# Antibody mutations against a SAV-6107-like HEPN domain protein

The target was a SAV-6107-like HEPN domain-containing protein from Actinomycetes.

Target sequence (residues named without a prefix): MSATAVLDLLDRSRESLIDARHETTVDRRYQIAHLAALRAGAAVLAARSRPSARVRGMVTVWDLVPALAPELAEWSAVFARCASRRGRVSAREADDLLRDAERFLELVAHSLTR

Starting antibody Fv (H: for heavy, L: for light, each chain numbered sequentially): VH: QVQLTESGPGLVAPSQSLSITCTVSGFSLTSYSVHWVRQPPGKGLEWLVVIWGIGLTDYNSALKSRLSISKDNSKSQVFLKMNSLQTDDTAMYYCARGYVMDYWGQGTTLTVSS VL: DIELTQSPATLSVTPGDSVSLSCRASQSVSSRLHWYQQKSHESPRLLIKYADELESGIPSRFSGSGSGTDFTLSINSVETEDFGMYFCQQASRYPDTFGGGTKLEIK

Modelled complex:
């Protein structure tokens, strides 16, 4: 809820993107890029959701973003696919996710600072 | 039911500007991105630009100097402007919804001829 | 830009035949490859997203496969309503690009 918590999550998302850019292990780059997107999504939750009962296993960040930020809803589908990804990840897949996470953070920052 | 409908001038002289409108229904422009894609007669499709729900844009860099996109969320309208038209800009112009372009309008024909 | 090369340019078949259409990317697009159908005088219609995910409302005779640079759209038992153009599209790198298309026509 606090502005400090929102800014912290955005900063941590930004840090994750930097870490992912420098990560040479493909699987780790993919995981860190997804974490960056999750942190940006969590900032949306922190900014727009009310404190409530803890969310358990059947509800993710990507389940909650569409209702709280309809302008970002189509991106929830993009990242939900990544969470369900199984098997080995190619370098191109990791790079594509990193690009998507970077754009998503820009969109989130724009949405929350208006 | 999701629907997109393009409208434009039909015939325009070289060096003039194009203004075409995509009117949407069945979804909110604040919740979905809209793309513009064109198709010259008897040829393939060329992606032009996207406007995201929040209003940020990404352009085909080859055309960016001549293109601008905007929207009016309250009127459910997306606007494409293209300057300095040439005869090879003659094409069918489509708008399409969403990250994966799941719904398309019927298209509007632009002919650039003296 | 990533170039998509579709083959064959034209495919003449009889209803009931099974066919495969090829799309090859000039560099890897991972699974960010979508397939569209465009019938005469109509706009494109999304068939397959992310190489192999059938879009809601599309008949199950359509399927997609591939990853990286080589992709295939398959139609099991072509119906008369399937004749038209088929385009692939990559969404891995801007600008999004489309293949030149394969025309599926009646023999």
């Amino acid at each position: 809820m606090s502005a400090t918590a929102v800014l912290d999550l955005l900063d941590r998302s930004r840090e994750s993107l930097i870490d992912a850019r420098h990560e040479t292990t493909v699987d780790r780059r993919y995981q860190i890029a997804h974490l960056a997107a999750l942190r940006a999504g969590a900032a949306v939750l922190a900014a727009r959701s009310r404190p409530s009962a803890r969310v358990r296993g059947m509800v993710t960040v990507w389940d909650l973003v569409p209702a709280l930020a309809p302008e970002l809803a189509e991106w929830s589908a993009v990242f939900a696919r990544c969470a369900s990804r199984r098997g080995r990840v190619s370098a191109r897949e990791a790079d594509d996710l990193l690009r998507d996470a970077e754009r998503f953070l820009e969109l989130v920052a724009h949405s929350l600072t208006r | 039911q999701v629907q997109l409908t393009e409208s434009g001038p039909g015939l325009v002289a070289p060096s003039q500007s194009l203004s075409i409108t995509c009117t949407v229904s069945g979804f909110s422009l604040t919740s979905y991105s809209v793309h513009w894609v064109r198709q010259p007669p008897g040829k393939g499709l060329e992606w032009l630009v996207v406007i995201w729900g929040i209003g940020l844009t990404d352009y085909n860099s080859a055309l960016k100097s001549r293109l601008s996109i905007s929207k009016d969320n309250s009127k459910s309208q997306v606007f494409l402007k293209m300057n300095s038209l040439q005869t090879d800009d003659t094409a069918m112009y489509y708008c399409a919804r969403g990250y994966v372009m799941d719904y398309w309008g019927q298209g509007t024909t632009l002919t650039v001829s003296s | 830009d990533i170039e998509l090369t579709q083959s064959p340019a034209t495919l003449s078949v009889t209803p009931g035949d099974s066919v495969s259409l090829s799309c090859r990317a000039s560099q890897s697009v991972s699974s960010r490859l979508h397939w569209y159908q465009q019938k005469s005088h109509e706009s494109p219609r999304l068939l397959i997203k992310y190489a192999d995910e059938l879009e809601s409302g599309i008949p199950s005779r359509f399927s997609g496969s591939g990853s990286g640079t080589d992709f295939t759209l398959s139609i099991n038992s072509v119906e008369t309503e399937d004749f038209g153009m088929y385009f692939c599209q990559q969404a891995s790198r801007y600008p999004d690009t489309f293949g030149g298309g394969t025309k599926l026509e009646i023999k």

All structures and binding effects described here came from computational prediction, not from laboratory measurement.

1. H:Y32R + H:S33G left predicted binding about the same, so the starting design remained the parent, the best design so far. In CDR-H1, H:Arg32 lay against the helical Glu74, which the tyrosine had only grazed. H:Gly33 kept the backbone hydrogen bond to Glu74 but lacked the serine's side-chain bond. A small gain and a small loss may have cancelled.

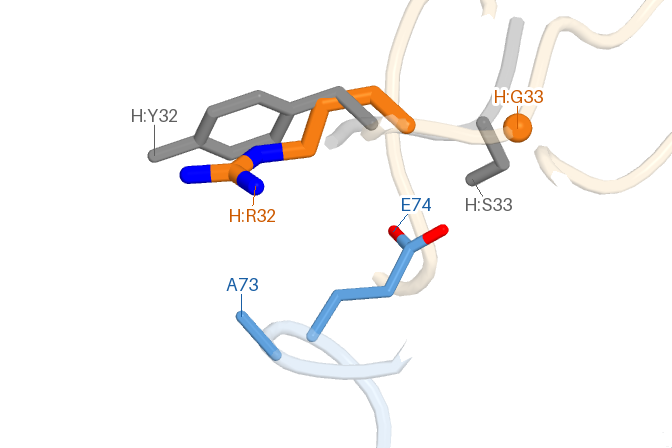
H:Y32R + H:S33G near Ala73 and Glu74, with old side chains in gray, new ones in orange and target residues in blue. Dashes in these pictures mark polar contacts in a single prediction; some don't hold up in repeat predictions, and the text doesn't count them.

2. With H:Y99F + L:A91V, computed binding fell sharply, and the parent was kept. H:Tyr99 in CDR-H3 had rested on Trp75 and Val78, hydrogen bonding to Asp100 and, through the backbone, to Glu74. Phenylalanine lacks the hydroxyl needed for the Asp100 bond. In CDR-L3, valine added bulk where L:Ala91 had just reached Arg99. The variant could not be placed reliably on the target, and either mutation might have been responsible.

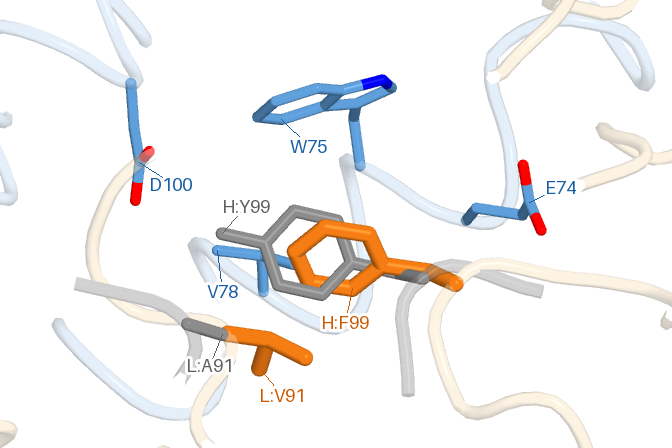
H:Y99F + L:A91V, shown with Glu74, Trp75, Val78 and Asp100.

3. H:S31F + L:S92D came out far behind in the prediction and was discarded. H:Ser31 had touched Pro70 in a target loop, while L:Ser92 had hydrogen bonded to Asp96 and made a backbone bond to Arg99. No dependable complex emerged. An aspartate facing Asp96 would plausibly be repelled, although the large phenylalanine could also have interfered.

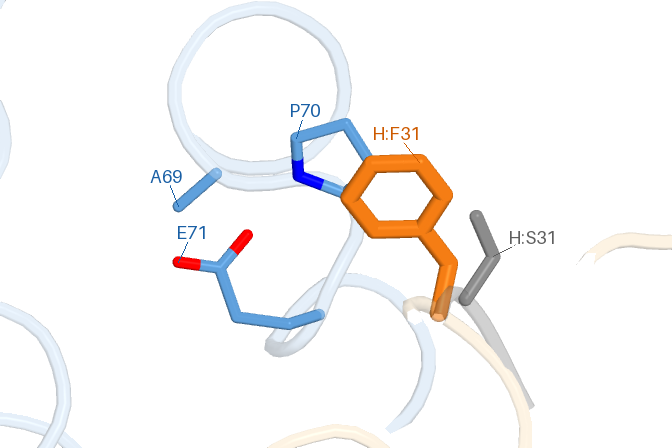
H:S31F beside Ala69, Pro70 and Glu71, with the variant superimposed on the parent's pose.

4. The pair H:S31A + L:R32Y was expected to make a much weaker binder, and the parent stood. L:Arg32 in CDR-L1 had lain against Asp96 and formed a salt bridge with Asp100. The variant's placement was uncertain, but removing a positive charge from this acidic patch seemed a likelier cause than trimming the serine beside Pro70.

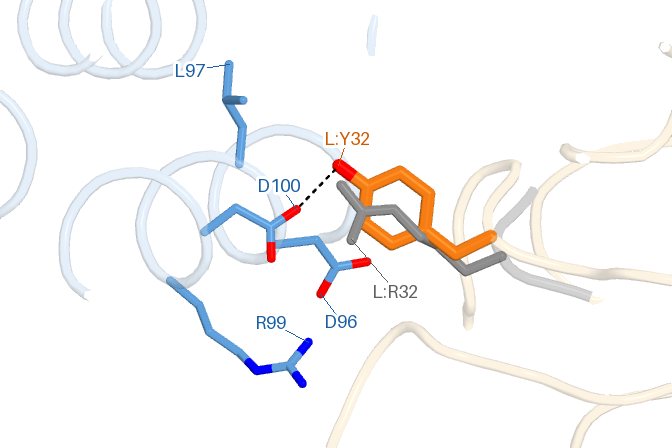
L:R32Y, shown with Asp96, Leu97, Arg99 and Asp100.

5. Predicted binding was much weaker after L:S30R + L:R93E, and neither mutation was retained. L:Ser30 had fitted against Arg92 and Glu93 while hydrogen bonding to Asp96. L:Arg93 had sat close to Arg92, positive against positive, so glutamate there looked reasonable on charge alone. Yet the model found no convincing arrangement. A long arginine may have crowded the serine's site, or the glutamate may have been unwelcome near Asp96.

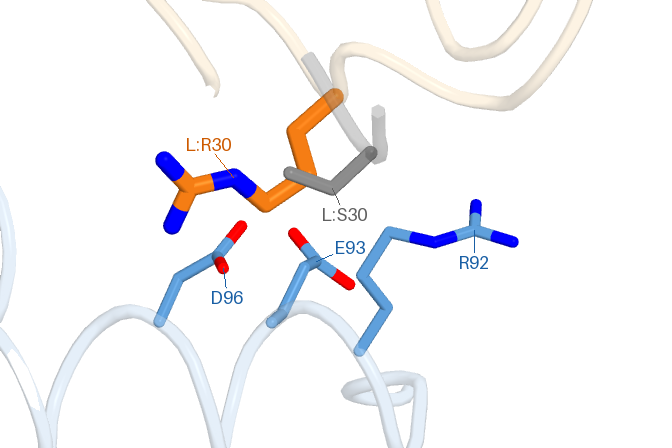
L:S30R, shown with Arg92, Glu93 and Asp96.

6. H:I54V + L:R93L came out far ahead in the prediction and became the parent. In CDR-H2, H:Ile54 had contacted Glu71, His110, Ser111 and Arg114. The shorter valine kept Glu71 and His110, exchanged the others for the hydrophobic Leu72 and Leu107, and gained a backbone hydrogen bond to His110. L:Leu93 lay against Arg92 and Arg99 without bringing a like charge. A closer heavy-chain fit and relief of repulsion could both have contributed, despite the loss of the contact between H:Ser31 and Pro70.

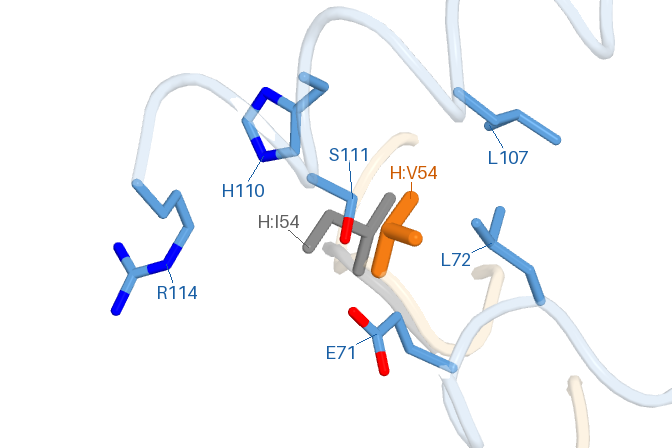
H:I54V among Glu71, Leu72, Leu107, His110, Ser111 and Arg114.

7. Computed binding went up with H:T30I + H:Y99R, and both mutations were carried forward. H:Ile30 touched Glu71, as the threonine had. H:Arg99 preserved the backbone bond to Glu74 and the packing against Trp75 and Val78, while the hydrogen bond to Asp100 became a salt bridge. Arginine offers a hydrocarbon stem for packing and a charged tip for a carboxylate, which may explain the gain, though it was not tested alone. Nearby, H:Trp52 lost contact with Glu74.

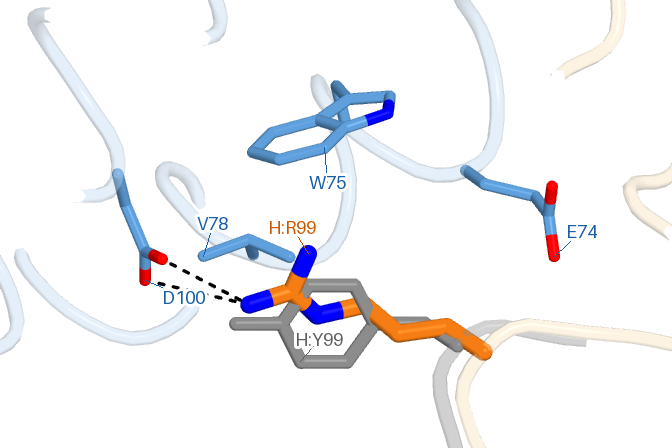
H:Y99R, shown with Glu74, Trp75, Val78 and Asp100.

8. L:S30G + L:Y50L was inferior by the score and was set aside. L:Gly30 gave up the serine's hydrogen bond to Asp96 and its contact with Glu93, and only brushed Arg92. In CDR-L2, leucine hardly reached Arg81, against which the tyrosine had rested. Both smaller residues thinned the interface, probably with nothing to compensate.

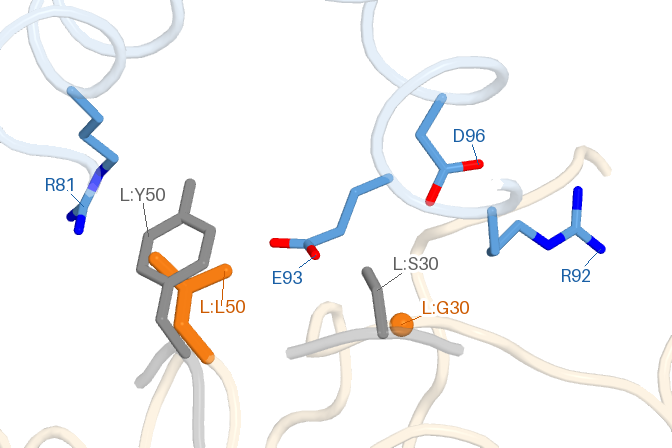
L:S30G + L:Y50L, shown with Arg81, Arg92, Glu93 and Asp96.

9. For H:S33Y + L:L93A, predicted binding was far weaker, leaving the parent unchanged. H:Ser33 had held Glu74 through both backbone and side-chain hydrogen bonds, and L:Leu93 had leaned on Arg99. The variant had no trustworthy pose. Since glycine at H:33 had been tolerated in round 1, crowding by tyrosine was a more plausible problem than loss of the serine hydroxyl. Shortening the leucine may have added to the cost.

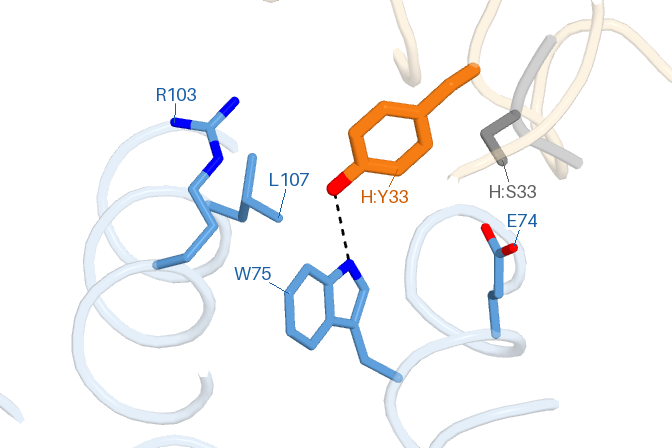
H:S33Y, shown with Glu74, Trp75, Arg103 and Leu107.

10. H:R99Y + L:S28Y fell behind the parent in the prediction and was dropped. The restored H:Tyr99 still covered Trp75 and Val78, but offered Asp100 a hydrogen bond instead of a salt bridge and lacked the backbone bond to Glu74. L:Tyr28 kept the serine's interactions with Arg92 and also reached Ser90. Meanwhile, L:Ser30 lost touch with Arg92, and L:Leu93 with Arg99. The result was consistent with a preference for arginine at H:99, though the light-chain mutation could have shared the blame.

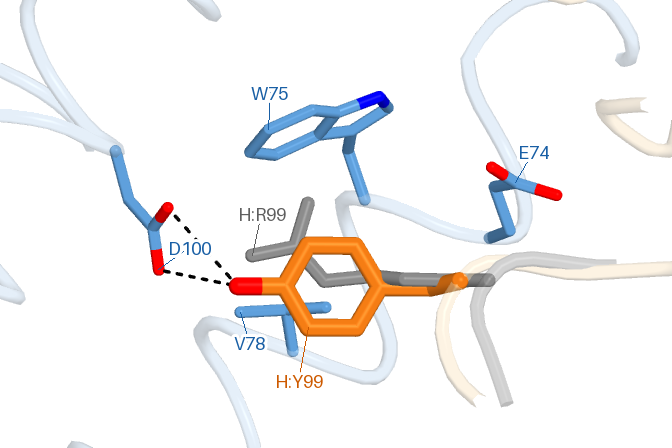
H:R99Y, shown with Glu74, Trp75, Val78 and Asp100.

11. Computed binding went down with H:I30K + L:L93D, so the parent stayed. H:Lys30 only skimmed Pro70 and Glu71, whereas isoleucine had rested against Glu71. L:Asp93 replaced the leucine's packing against Arg99 with a salt bridge. Elsewhere, H:Ser31 regained Pro70 and H:Trp52 regained Glu74, while L:Ser30 lost Arg92. An exposed salt bridge competes with water, and this one may have been worth less than the packing surrendered.

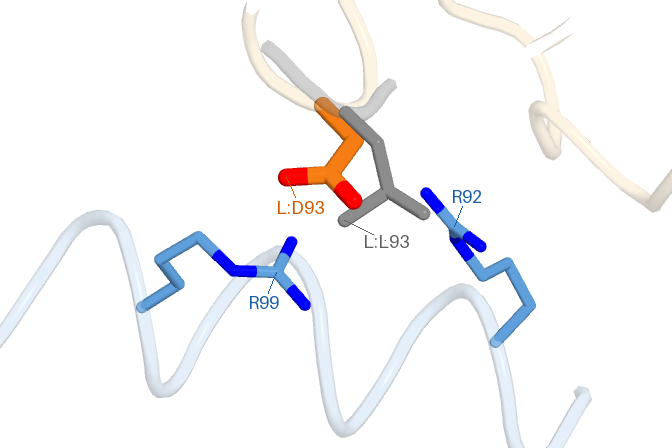
L:L93D near Arg92 and Arg99.

12. The double reversion H:V54I + H:R99Y was expected to be a far weaker binder and was not adopted. H:Ile54 returned to Ser111, giving up Leu72, Leu107 and the backbone bond to His110. H:Tyr99 again lacked the Asp100 salt bridge and the backbone bond to Glu74. L:Arg32 also lost a salt bridge it had acquired with Asp96, although H:Trp52 recovered Glu74. The drop exceeded that of round 10, which shared H:R99Y, suggesting that valine at H:54 mattered too.

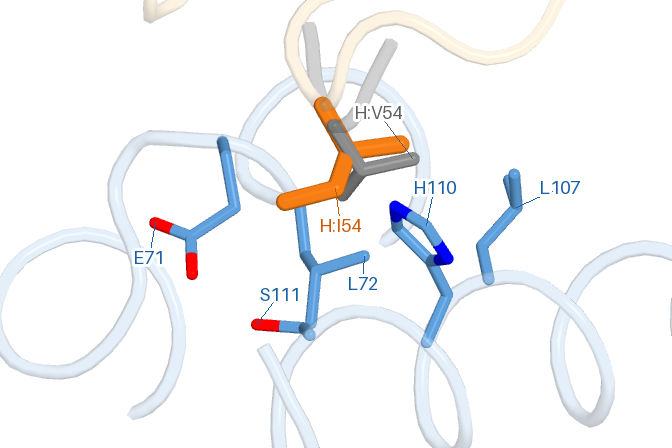
H:V54I, shown with Glu71, Leu72, Leu107, His110 and Ser111.

13. H:Y32K + H:T57A was superior by the score and became the new parent. H:Lys32 made only glancing contact with Glu74, like the tyrosine before it. H:Ala57 kept the threonine's backbone hydrogen bond to Arg103, and H:Trp52 lost contact with Leu107. These contacts did not explain the improvement. Longer-range attraction between lysine and the acidic surface was one possibility.

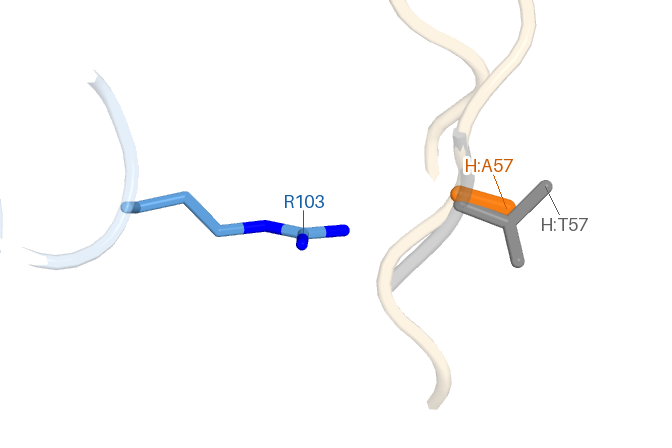
H:T57A beside Arg103.

14. L:S28Y + L:R32W sent computed binding steeply down, and the parent was retained. L:Tyr28 touched Ser90, Arg92 and Glu93 but lacked the serine's backbone bond to Arg92. L:Trp32 lay against Val78, Arg81 and Cys82, abandoning the arginine's salt bridges to Asp96 and Asp100. Contacts also vanished between H:Ile30 and Pro70, H:Arg99 and Trp75, and L:Ser30 and Arg92. As in round 4, an aromatic residue seemed a poor substitute for the charge at L:32.

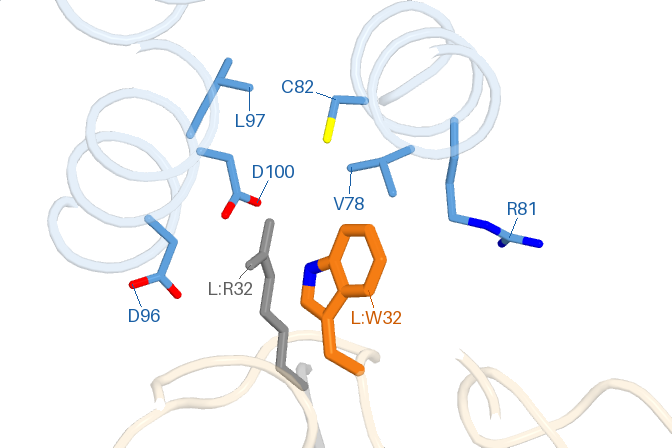
L:R32W, shown with Val78, Arg81, Cys82, Asp96, Leu97 and Asp100.

15. With L:S30E + L:R32N, the design finished far behind in the prediction and was rejected. L:Glu30 lost the serine's bond to Asp96 and placed a negative charge against Glu93. L:Asn32 made no consistent contact where arginine had bridged Asp96 and Asp100. H:Arg99 also lost Trp75 and its Asp100 salt bridge, and H:Ile30 lost Pro70. Making CDR-L1 more negative opposite an acidic helix probably unsettled the wider interface.

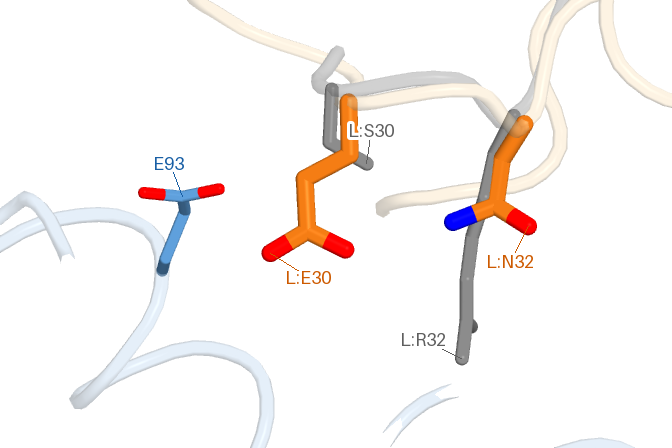
L:S30E + L:R32N near Glu93, with the parent superimposed on the variant's pose.

The best design overall came from round 13 and carried H:T30I + H:Y32K + H:I54V + H:T57A + H:Y99R + L:R93L. Its predicted binding was far stronger than that of the starting design, and its interface was modelled with confidence.

Final sequence: VH: QVQLTESGPGLVAPSQSLSITCTVSGFSLISKSVHWVRQPPGKGLEWLVVIWGVGLADYNSALKSRLSISKDNSKSQVFLKMNSLQTDDTAMYYCARGRVMDYWGQGTTLTVSS VL: DIELTQSPATLSVTPGDSVSLSCRASQSVSSRLHWYQQKSHESPRLLIKYADELESGIPSRFSGSGSGTDFTLSINSVETEDFGMYFCQQASLYPDTFGGGTKLEIK

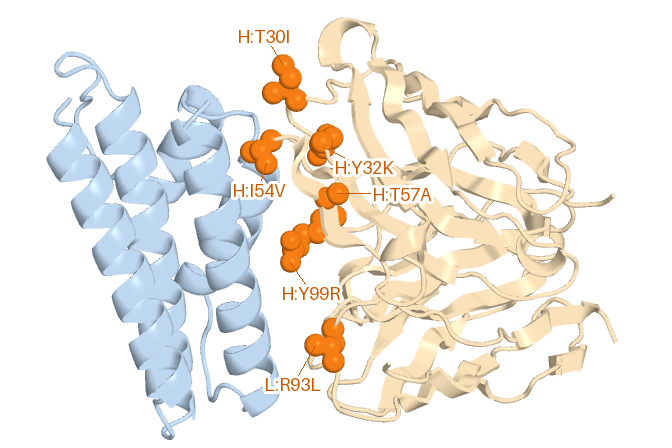
The final complex, with the target in pale blue, the binder in pale orange and side chains that differ from the start as orange spheres.

Because mutations were always paired, individual preferences remained inferences. Above all, the predictions favored positive charge facing Asp96 and Asp100: arginine at L:32, and arginine at H:99, where it also packed against Trp75 and Val78. They favored compact hydrophobic residues elsewhere, with H:Val54 among Leu72, Leu107 and His110, H:Ile30 against Pro70 and Glu71, and L:Leu93 against Arg99. Small hydrogen-bonding serines suited H:33 opposite Glu74, and L:30 and L:92 opposite Asp96. The favored design also kept H:Asp58 paired with Arg103, L:Glu53 and L:Tyr50 at Arg81, and L:Gln27 and L:Ser28 bonded to Arg92. The predictions argued against removing the charge at L:32, placing acids beside Glu93 or Asp96, setting arginine against Arg92, and putting bulky side chains at H:33 or L:30.